# Variants of an antibody Fv modelled against a cupin-domain protein

The target was an (S)-ureidoglycine aminohydrolase cupin domain-containing protein from Actinomycetes.

Target sequence: MSENEALASAKTGSETVSLRHVMANTVALPQPQSKPTSRTGQMESTLSLWEAGPHTSTGVWECEPGEFTAVRDTCTEVCQILSGTATVHGDDGTSVHLAAGSLLVLPIGWRGTWVIHETIRKTYVLVGAATEPEPIAEPH

Starting Fv, numbered sequentially along each chain: VH: QVQLQESGPGLVKPSQTLSLTCSFSGFSIDFFFIGIGWIRQPSGKGLEWLAYINYEDSKGYNPSLKSRLTISKDTSKNQVSLKITSVTAADTAVYFCARLTVQYFSYWGQGTLVTVSS VL: DIQMTQSTSSLSASVGDRVTITCRASQRIDNGVAWYQQKPGKAVKLLIYYNDFLYSGVPSRFSGSGSGTDYTLTISSLQQEDFATYFCQQYYSNAFTFGQGTKLEIK

Here is the predicted structure of the unmutated complex.
Amino acid sequence: MSENEALASAKTGSETVSLRHVMANTVALPQPQSKPTSRTGQMESTLSLWEAGPHTSTGVWECEPGEFTAVRDTCTEVCQILSGTATVHGDDGTSVHLAAGSLLVLPIGWRGTWVIHETIRKTYVLVGAATEPEPIAEPH
Amino acid sequence: QVQLQESGPGLVKPSQTLSLTCSFSGFSIDFFFIGIGWIRQPSGKGLEWLAYINYEDSKGYNPSLKSRLTISKDTSKNQVSLKITSVTAADTAVYFCARLTVQYFSYWGQGTLVTVSS
Amino acid sequence: DIQMTQSTSSLSASVGDRVTITCRASQRIDNGVAWYQQKPGKAVKLLIYYNDFLYSGVPSRFSGSGSGTDYTLTISSLQQEDFATYFCQQYYSNAFTFGQGTKLEIK
């Protein structure tokens, strides 16, 4: 049975919704790519696990030591650090040190800089700023 | 719901510049890991990737066509544009835009036919 | 430049069959592969990304497998709506390339 079958777990002919699962600490991530906002040439990698409509996503991310700028103009990010260390500096002058176990919320409107000291692996949930959600057909 | 729609001239004369626009809704190109890519398909042929632009304004171009391609975005209009200079009959194809999620194309438009003919 | 080869251009099968479609890369691409379904007059649909991750809303009869240079898409029990052309795409590099396509036809 492939990992996809376990993740999707949908039955033939069934309309039930299935859970998704990965081992976030250890799942292999795609080929790293240059992070565009890095000031130090950092490489990053992202595995998207799930998209729940156009405004919500979750997955696993890694980034090398160095320094990059970030903005959250269109979403709130909730993330938990699995390994590595970093310092996050908000444009408002706040500063937070991150290590394994840290739970961080970057609310919509946040801007700042990440300084990564040891390769960060994190999970993330991104929630977009929908002002009026689409009607959703409720399961009955 | 995610929707993408291509618009273009339909017919273009050789040596002119082909301009295409992707209008999209149900997502923002500024949302993390999101972008727009362009792919074309000549009649009865396979798919050929042309270009992408993403949420951080990072751009990629098909190396064999790079000197002829320009991609740009207008976030306020939810539009992405592609220009292809110096077109020939070899550029006749159906042109698709598609939402790029990280590095794969998660949703596609229906495509627009562009014919290069004198 | 990474070439993707789908050696079978067309394949005939019946409803209920198990079908496999193969794709070979000219170099190792380490799971950087996606699979797409194309039907005439319809938008292309993403089925599988990162080799074996099923995209949201795609039926569980679709699965991906493989490693290194050799990758497969499997349809475990073919349905009437599955007759289409299937493409692989590599994204190991940012110079994305597609296989030539495999057309799956009703027998």
């Amino acid at each position: 049975m492939s990992e996809n079958e376990a993740l999707a777990s949908a039955k033939t002919g069934s309309e039930t919704v299935s859970l998704r699962h990965v081992m976030a600490n250890t799942v292999a991530l795609p080929q790293p790519q240059s992070k565009p906002t890095s000031r130090t040439g950092q490489m990053e990698s992202t595995l998207s696990l799930w998209e729940a409509g156009p405004h919500t996503s979750t997955g696993v991310w890694e980034c090398e030591p160095g320094e990059f700028t970030a903005v959250r103009d269109t979403c709130t990010e909730v993330c938990q650090i699995l390994s590595g260390t970093a310092t996050v500096h908000g444009d408002d002058g706040t500063s937070v040190h991150l290590a394994a176990g840290s739970l961080l919320v970057l609310p919509i409107g946040w801007r700042g800089t990440w300084v990564i000291h040891e390769t960060i692996r994190k999970t993330y949930v991104l929630v977009g700023a929908a002002t009026e959600p689409e009607p959703i057909a409720e399961p009955h | 719901q995610v929707q993408l729609q291509e618009s273009g001239p339909g017919l273009v004369k050789p040596s002119q510049t082909l301009s295409l626009t992707c209008s999209f809704s149900g997502f923002s190109i500024d949302f993390f890991f999101i972008g727009i890519g362009w792919i074309r398909q000549p009649s009865g042929k396979g798919l050929e990737w042309l270009a992408y632009i993403n949420y951080e304004d990072s751009k990629g171009y098909n190396p064999s066509l790079k000197s002829r391609l320009t991609i740009s975005k207008d976030t306020s209009k939810n539009q992405v544009s592609l220009k292809i200079t110096s077109v020939t009959a070899a550029d006749t194809a159906v042109y698709f835009c598609a939402r790029l999620t990280v590095q794969y194309f998660s949703y596609w438009g229906q495509g627009t036919l562009v014919t290069v003919s004198s | 430049d990474i070439q993707m080869t789908q050696s079978t251009s067309s394949l005939s099968a019946s409803v209920g069959d198990r079908v496999t479609i193969t794709c070979r890369a000219s170099q190792r691409i380490d799971n950087g592969v996606a699979w797409y379904q194309q039907k005439p007059g319809k938008a292309v649909k993403l089925l599988i990304y990162y080799n074996d991750f099923l995209y949201s809303g795609v039926p569980s009869r679709f699965s991906g497998s493989g490693s290194g240079t050799d990758y497969t898409l499997t349809i475990s029990s073919l349905q009437q709506e599955d007759f289409a052309t299937y493409f692989c795409q590599q994204y190991y590099s940012n110079a994305f390339t597609f296989g030539q396509g495999t057309k799956l036809e009703i027998k």

Nothing was measured in the laboratory: structures and outcomes alike were computed predictions.

## 1. Heavy-chain F31V+Q103N

Heavy-chain Phe31, in CDR-H1, lay against the target's His55, Cys75 and Leu126, while Gln103, in CDR-H3, rested on target Gln33. Compared with the starting design, the predicted binding outcome for F31V+Q103N was a loss, and the pair was discarded. The variant could not be placed reliably on the target, and this round could not separate the two changes.

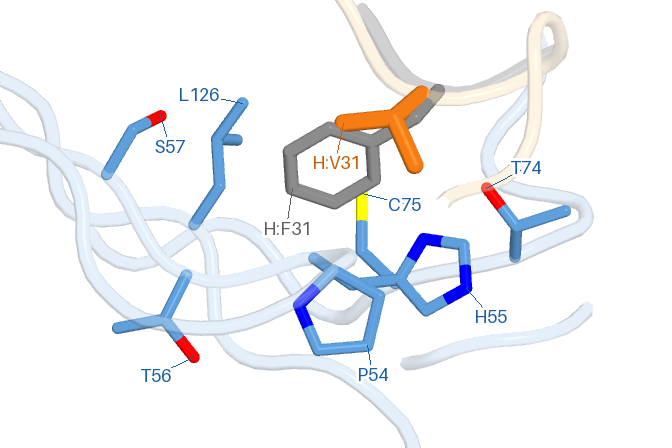
Heavy-chain F31V, with the old side chain in gray, the new one in orange and target residues, including His55, Cys75 and Leu126, in blue. Only one of the repeated predictions is pictured each time, with dashes for its possible hydrogen bonds; a bond that most other predictions lack is treated as absent in the text.

## 2. Heavy-chain F31Q

F31Q put a polar amide in place of the same ring beside target His55, Cys75 and Leu126. Modelled binding fell relative to the starting sequence, which remained the working design. No dependable pose emerged, but glutamine was plausibly a poor match for this largely nonpolar patch.

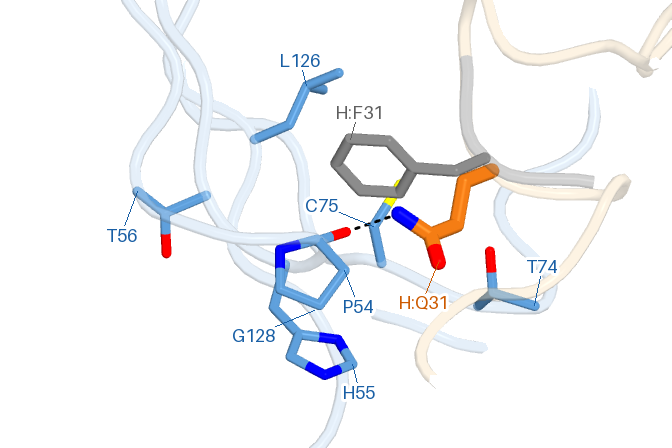
Heavy-chain F31Q with target His55, Thr74, Cys75 and Leu126.

## 3. Light-chain L54I

Light-chain Leu54, in CDR-L2, hydrogen-bonded through its backbone to target Arg20. With L54I, predicted binding stayed where it was, and leucine was retained. Isoleucine made the same bond, as might be expected of a contact that did not involve the side chain.

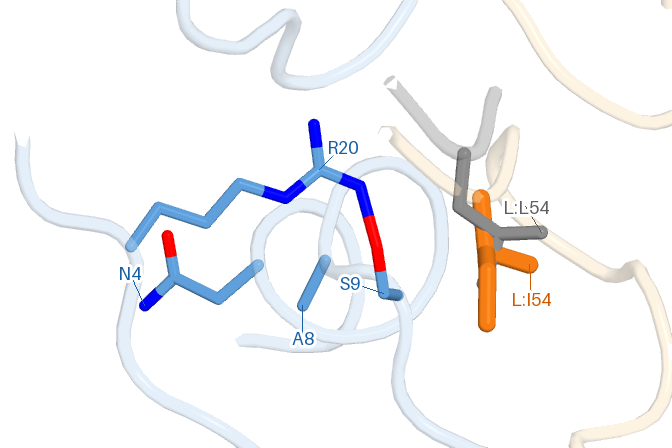
Light-chain L54I with target Asn4, Ala8, Ser9 and Arg20.

## 4. Heavy-chain R99H+T101K

Two CDR-H3 residues engaged target Glu51, heavy-chain Arg99 by a salt bridge and Thr101 by a hydrogen bond. Binding after R99H+T101K was predicted to be reduced, and neither change was kept. The new contacts were uncertain. Histidine, shorter than arginine and mostly neutral, may have given up the salt bridge, and lysine may have been badly placed to restore it, although neither was tested alone.

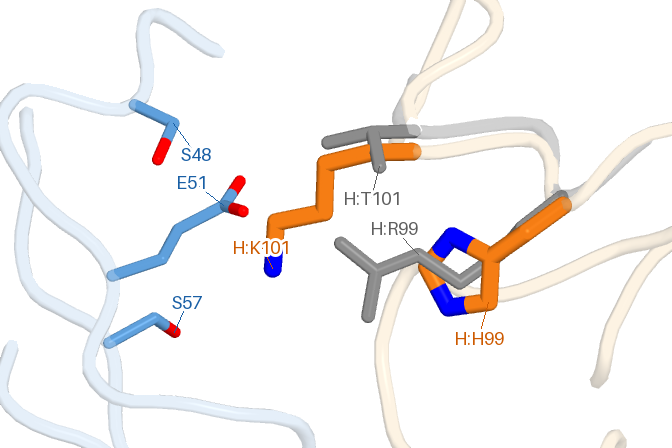
Heavy-chain R99H+T101K with target Ser48, Glu51 and Ser57.

## 5. Heavy-chain F31L

F31L offered an aliphatic side chain where heavy-chain Phe31 met target His55, Cys75 and Leu126. Against the working design, the computed outcome was a loss, so phenylalanine stayed. Again there was no trustworthy pose. Together with the valine and glutamine variants, this suggested that hydrophobicity alone was insufficient and that the patch favored a broad, flat ring.

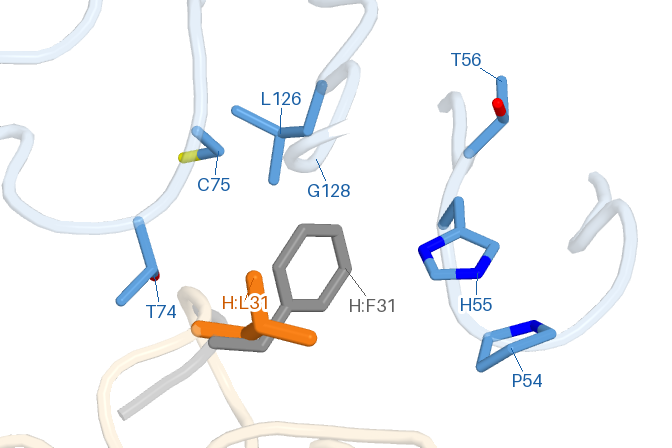
Heavy-chain F31L with target His55, Thr74, Cys75 and Leu126.

## 6. Heavy-chain S58G

S58G removed the side chain of heavy-chain Ser58, a CDR-H2 residue resting on target Pro36. The result was a gain in predicted binding, and the variant became the working design.

Glycine only grazed Pro36, but the Fv shifted. Hydrogen bonds formed between heavy-chain Tyr52 and target Gln33 and between light-chain Tyr49 and target Arg20, while light-chain Tyr91 settled against target Pro30. The benefit probably came from this repositioning, perhaps permitted by glycine's flexible backbone.

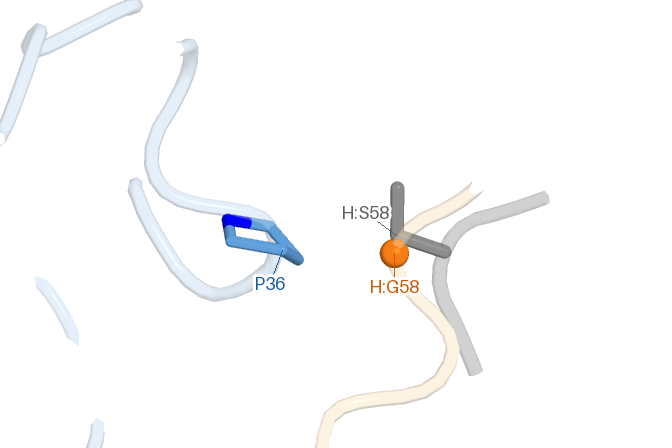
Heavy-chain S58G with target Pro36.

## 7. Heavy-chain D30S

Heavy-chain Asp30, in CDR-H1, made a backbone hydrogen bond to target Thr74. With D30S, modelled binding remained about level, and the change was set aside. Serine scarcely reached Thr74, and a shift in pose separated heavy-chain Phe33 from target Trp61 and light-chain Tyr91 from target Pro30. These contacts apparently contributed little.

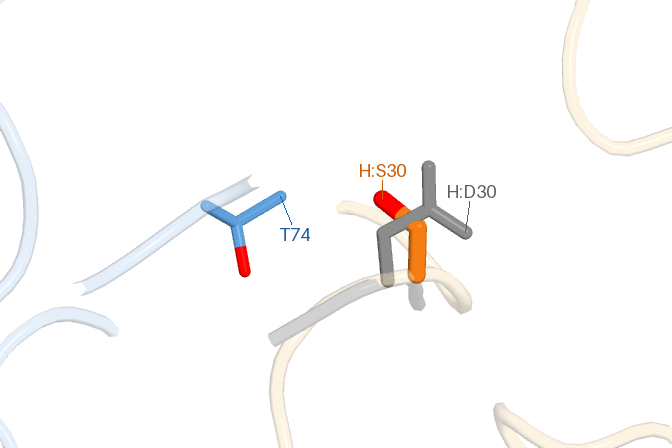
Heavy-chain D30S with target Thr74.

## 8. Light-chain G32F

Light-chain Gly32, in CDR-L1, had no consistent contact with the target. Predicted binding after G32F was greatly improved, and the change was carried forward.

The new ring lay against target Ala28, Leu29, Pro30 and Leu47, probably burying a nonpolar surface that glycine could not cover. The pose also moved, bringing heavy-chain Val102 onto target Ser48 and light-chain Asp30 onto target Ala28, while heavy-chain Gln103 exchanged target Gln33 for Pro30. Heavy-chain Asp30 lost its bond to target Thr74, and heavy-chain Phe33 left target Trp61, costs that were evidently outweighed.

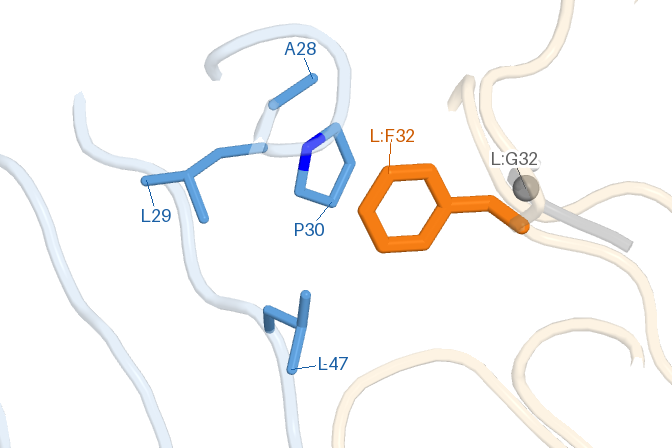
Light-chain G32F with target Ala28, Leu29, Pro30 and Leu47.

## 9. Heavy-chain Y107R + light-chain D30T

Heavy-chain Tyr107, in CDR-H3, made no lasting target contact, whereas light-chain Asp30, in CDR-L1, now leaned on target Ala28. The predicted outcome for Y107R+D30T was a wash, leaving the working design unaltered. Arginine likewise found no steady partner, and threonine only brushed Ala28, suggesting that neither position bore much of the interaction.

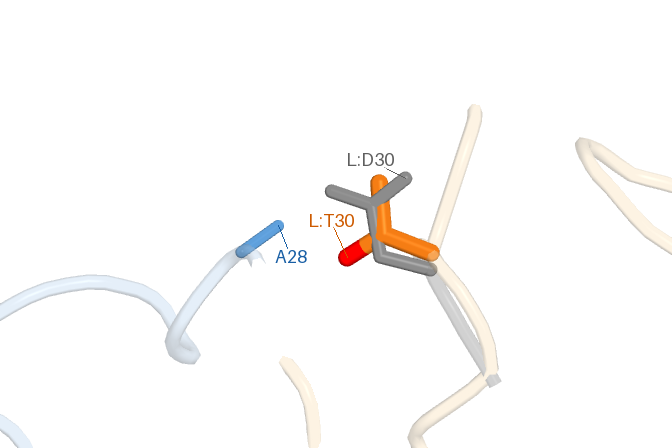
Light-chain D30T with target Ala28.

## 10. Light-chain F32Y+L54V

Light-chain Phe32 covered target Ala28, Leu29, Pro30 and Leu47, and the backbone of light-chain Leu54 bonded to target Arg20. Computed binding for F32Y+L54V was on a par with the working design, and the pair was not adopted.

Tyrosine still covered Leu29, Pro30 and Leu47, and hydrogen-bonded to the Ala28 backbone. Valine kept the Arg20 bond and touched target Thr16, while light-chain Ser60 reached target Ser14 and Thr16. Either ring seemed to suit the patch, and the added contacts brought no evident net benefit.

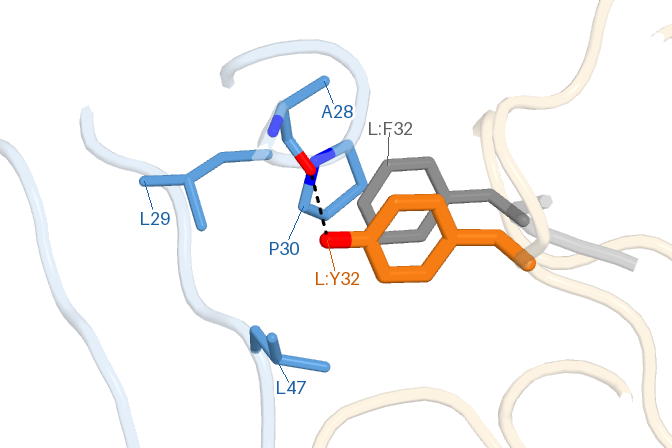
Light-chain F32Y with target Ala28, Leu29, Pro30 and Leu47.

## 11. Heavy-chain F32P+F33H

In CDR-H1, heavy-chain Phe32 lay against target Arg72, Cys75 and Leu126, and its neighbor Phe33 against target Thr46, Tyr124 and Leu126. With F32P+F33H, predicted binding got better, and both changes entered the working design.

Proline preserved its predecessor's contacts, while histidine kept Thr46 and Tyr124 but released Leu126. Heavy-chain Phe31, which had drifted toward target Thr74, returned to Cys75 and Leu126, and heavy-chain Asp30 recovered its backbone bond to Thr74. Light-chain Ser93 lost a hydrogen bond to target Gln31. Proline may have stiffened the loop, or the smaller side chains may have made room for Phe31, but neither change could be credited separately.

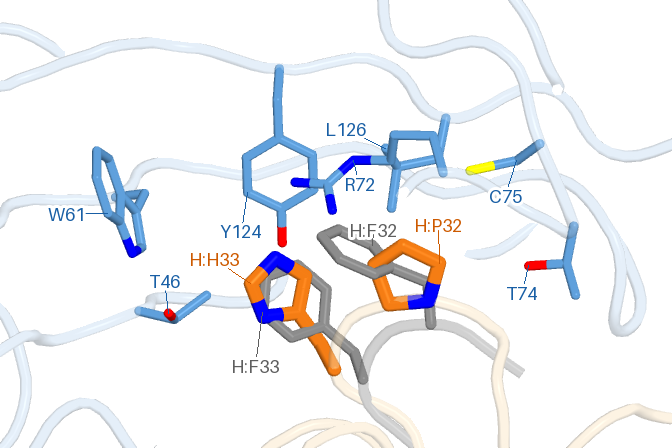
Heavy-chain F32P+F33H with target Thr46, Arg72, Cys75, Tyr124 and Leu126.

## 12. Heavy-chain G58I

G58I introduced a branched side chain where heavy-chain Gly58 skimmed target Pro36. Relative to the working design, the modelled outcome was a loss, and glycine was kept.

Isoleucine made fuller contact with Pro36, and light-chain Asn94 gained hydrogen bonds to target Gln31 and Pro32. However, heavy-chain Glu56 came away from target Thr37, and light-chain Tyr92 no longer rested on Gln31. Branching close to the backbone may have constrained CDR-H2 unfavorably.

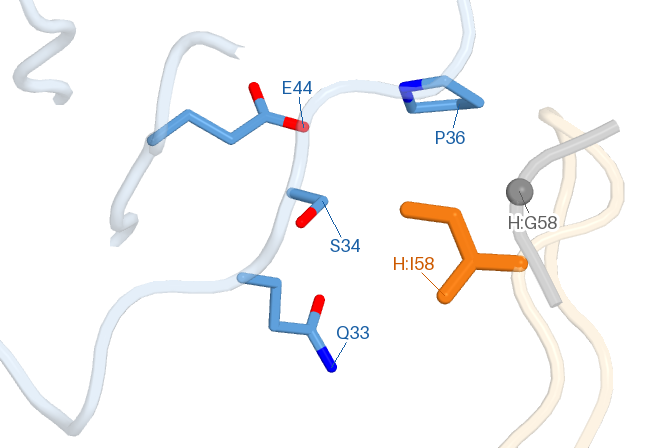
Heavy-chain G58I with target Gln33, Ser34, Pro36 and Glu44.

## 13. Heavy-chain G58Y

G58Y placed an aromatic ring at the same lightly engaged position beside target Pro36. The predicted result was parity with the working design, which retained glycine.

Tyrosine lay against target Gln33 and Pro36. The light-chain contacts changed as they had with isoleucine, but heavy-chain Glu56 stayed on target Thr37. Bulk alone therefore seemed not to explain isoleucine's penalty, and disturbance of the neighboring loop was the likelier cause.

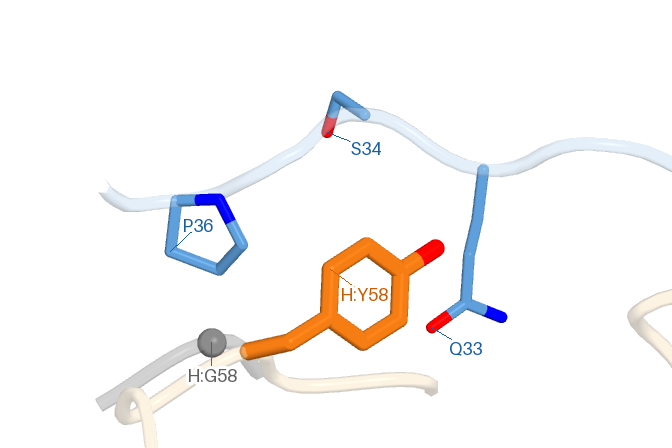
Heavy-chain G58Y with target Gln33, Ser34 and Pro36.

## 14. Light-chain Y49F+Y91L

Light-chain Tyr49, in the framework, touched target Leu49 and hydrogen-bonded to its backbone, while Tyr91, in CDR-L3, by now only grazed target Pro30. Binding after Y49F+Y91L was predicted to be essentially unchanged, and the pair was dropped.

Phenylalanine kept the packing without the bond, and leucine remained marginal. Heavy-chain Tyr104 and light-chain Ser93 gained hydrogen bonds to target Glu51 and Gln31, respectively. Heavy-chain Tyr52 and light-chain Asn94 lost theirs to target Gln33, and light-chain Asp30 left target Ala28. These exchanges may have roughly cancelled.

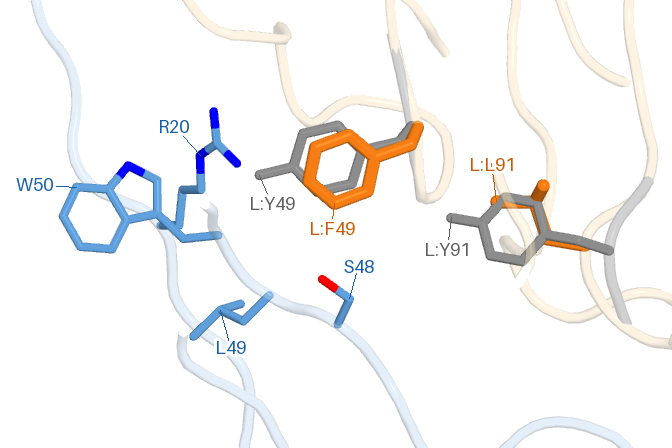
Light-chain Y49F+Y91L with target Arg20, Ser48, Leu49 and Trp50.

## 15. Heavy-chain Q103N

Q103N shortened heavy-chain Gln103, which rested on target Pro30. Modelled binding held steady, and glutamine was retained. Asparagine made only glancing contact with target Pro30 and Thr46, so the packing seemed dispensable. This pointed to F31V as the likelier cause of the loss in round 1, although the surrounding design had since changed.

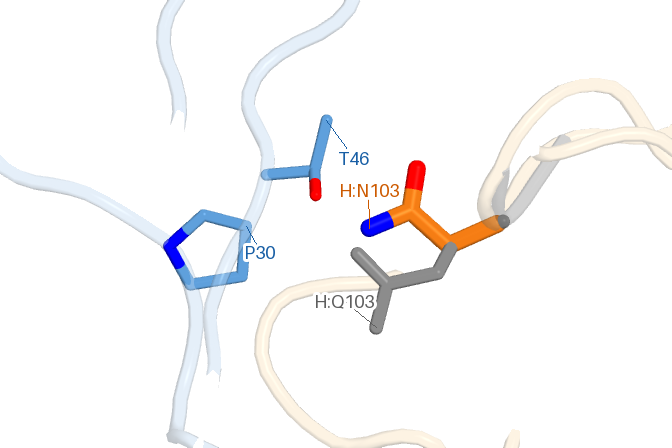
Heavy-chain Q103N with target Pro30 and Thr46.

## 16. Light-chain Y49H

Y49H put a smaller ring where light-chain Tyr49 contacted target Leu49 and bonded to its backbone. The computed outcome was neither a gain nor a loss, and the working design stood. Histidine bonded to target Arg20 instead. Heavy-chain Tyr104 and light-chain Tyr55 added contacts with target Glu51, as did light-chain Asn94 with target Gln31, possibly compensating for the departure from Leu49.

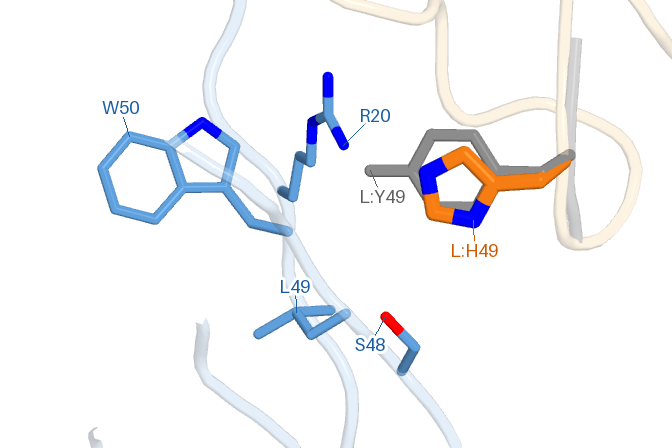
Light-chain Y49H with target Arg20, Ser48, Leu49 and Trp50.

## The final design and what the predictions favored

The best design, reached in round 11, combined heavy-chain S58G+F32P+F33H with light-chain G32F. Its interface was modelled with confidence, and its predicted binding was far better than at the start.

Final sequence: VH: QVQLQESGPGLVKPSQTLSLTCSFSGFSIDFPHIGIGWIRQPSGKGLEWLAYINYEDGKGYNPSLKSRLTISKDTSKNQVSLKITSVTAADTAVYFCARLTVQYFSYWGQGTLVTVSS VL: DIQMTQSTSSLSASVGDRVTITCRASQRIDNFVAWYQQKPGKAVKLLIYYNDFLYSGVPSRFSGSGSGTDYTLTISSLQQEDFATYFCQQYYSNAFTFGQGTKLEIK

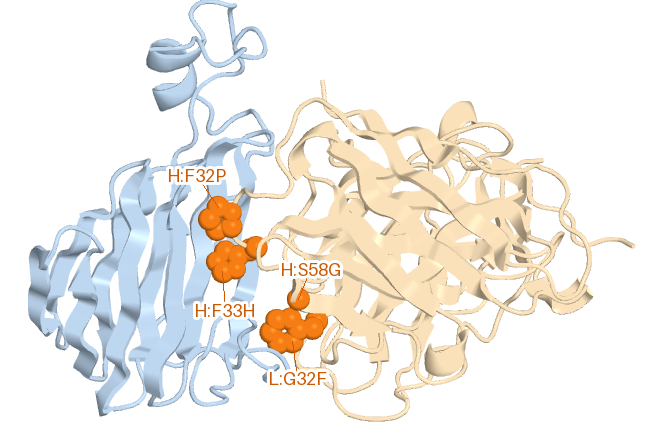
The final complex, with the target in pale blue, the binder in pale orange and side chains that differ from the start as orange spheres.

The predictions favored aromatic rings on two largely nonpolar patches: phenylalanine or tyrosine at light-chain position 32, over target Ala28, Leu29, Pro30 and Leu47, and phenylalanine at heavy-chain position 31, against target His55, Cys75 and Leu126. Beside the latter, heavy-chain Pro32 and His33 were together preferred to two more phenylalanines. Target Glu51 was better served by heavy-chain Arg99 and Thr101, supplying a positive charge and a hydroxyl, than by the alternative tested. Heavy-chain position 58 favored glycine over serine and accepted tyrosine equally well.

Light-chain positions 30, 49, 54 and 91 and heavy-chain positions 30, 103 and 107 tolerated the replacements tried, without predicted benefit. The changes to avoid, on these predictions, were smaller aliphatic or polar residues at heavy-chain position 31, isoleucine at heavy-chain position 58, and the histidine–lysine pair opposite target Glu51.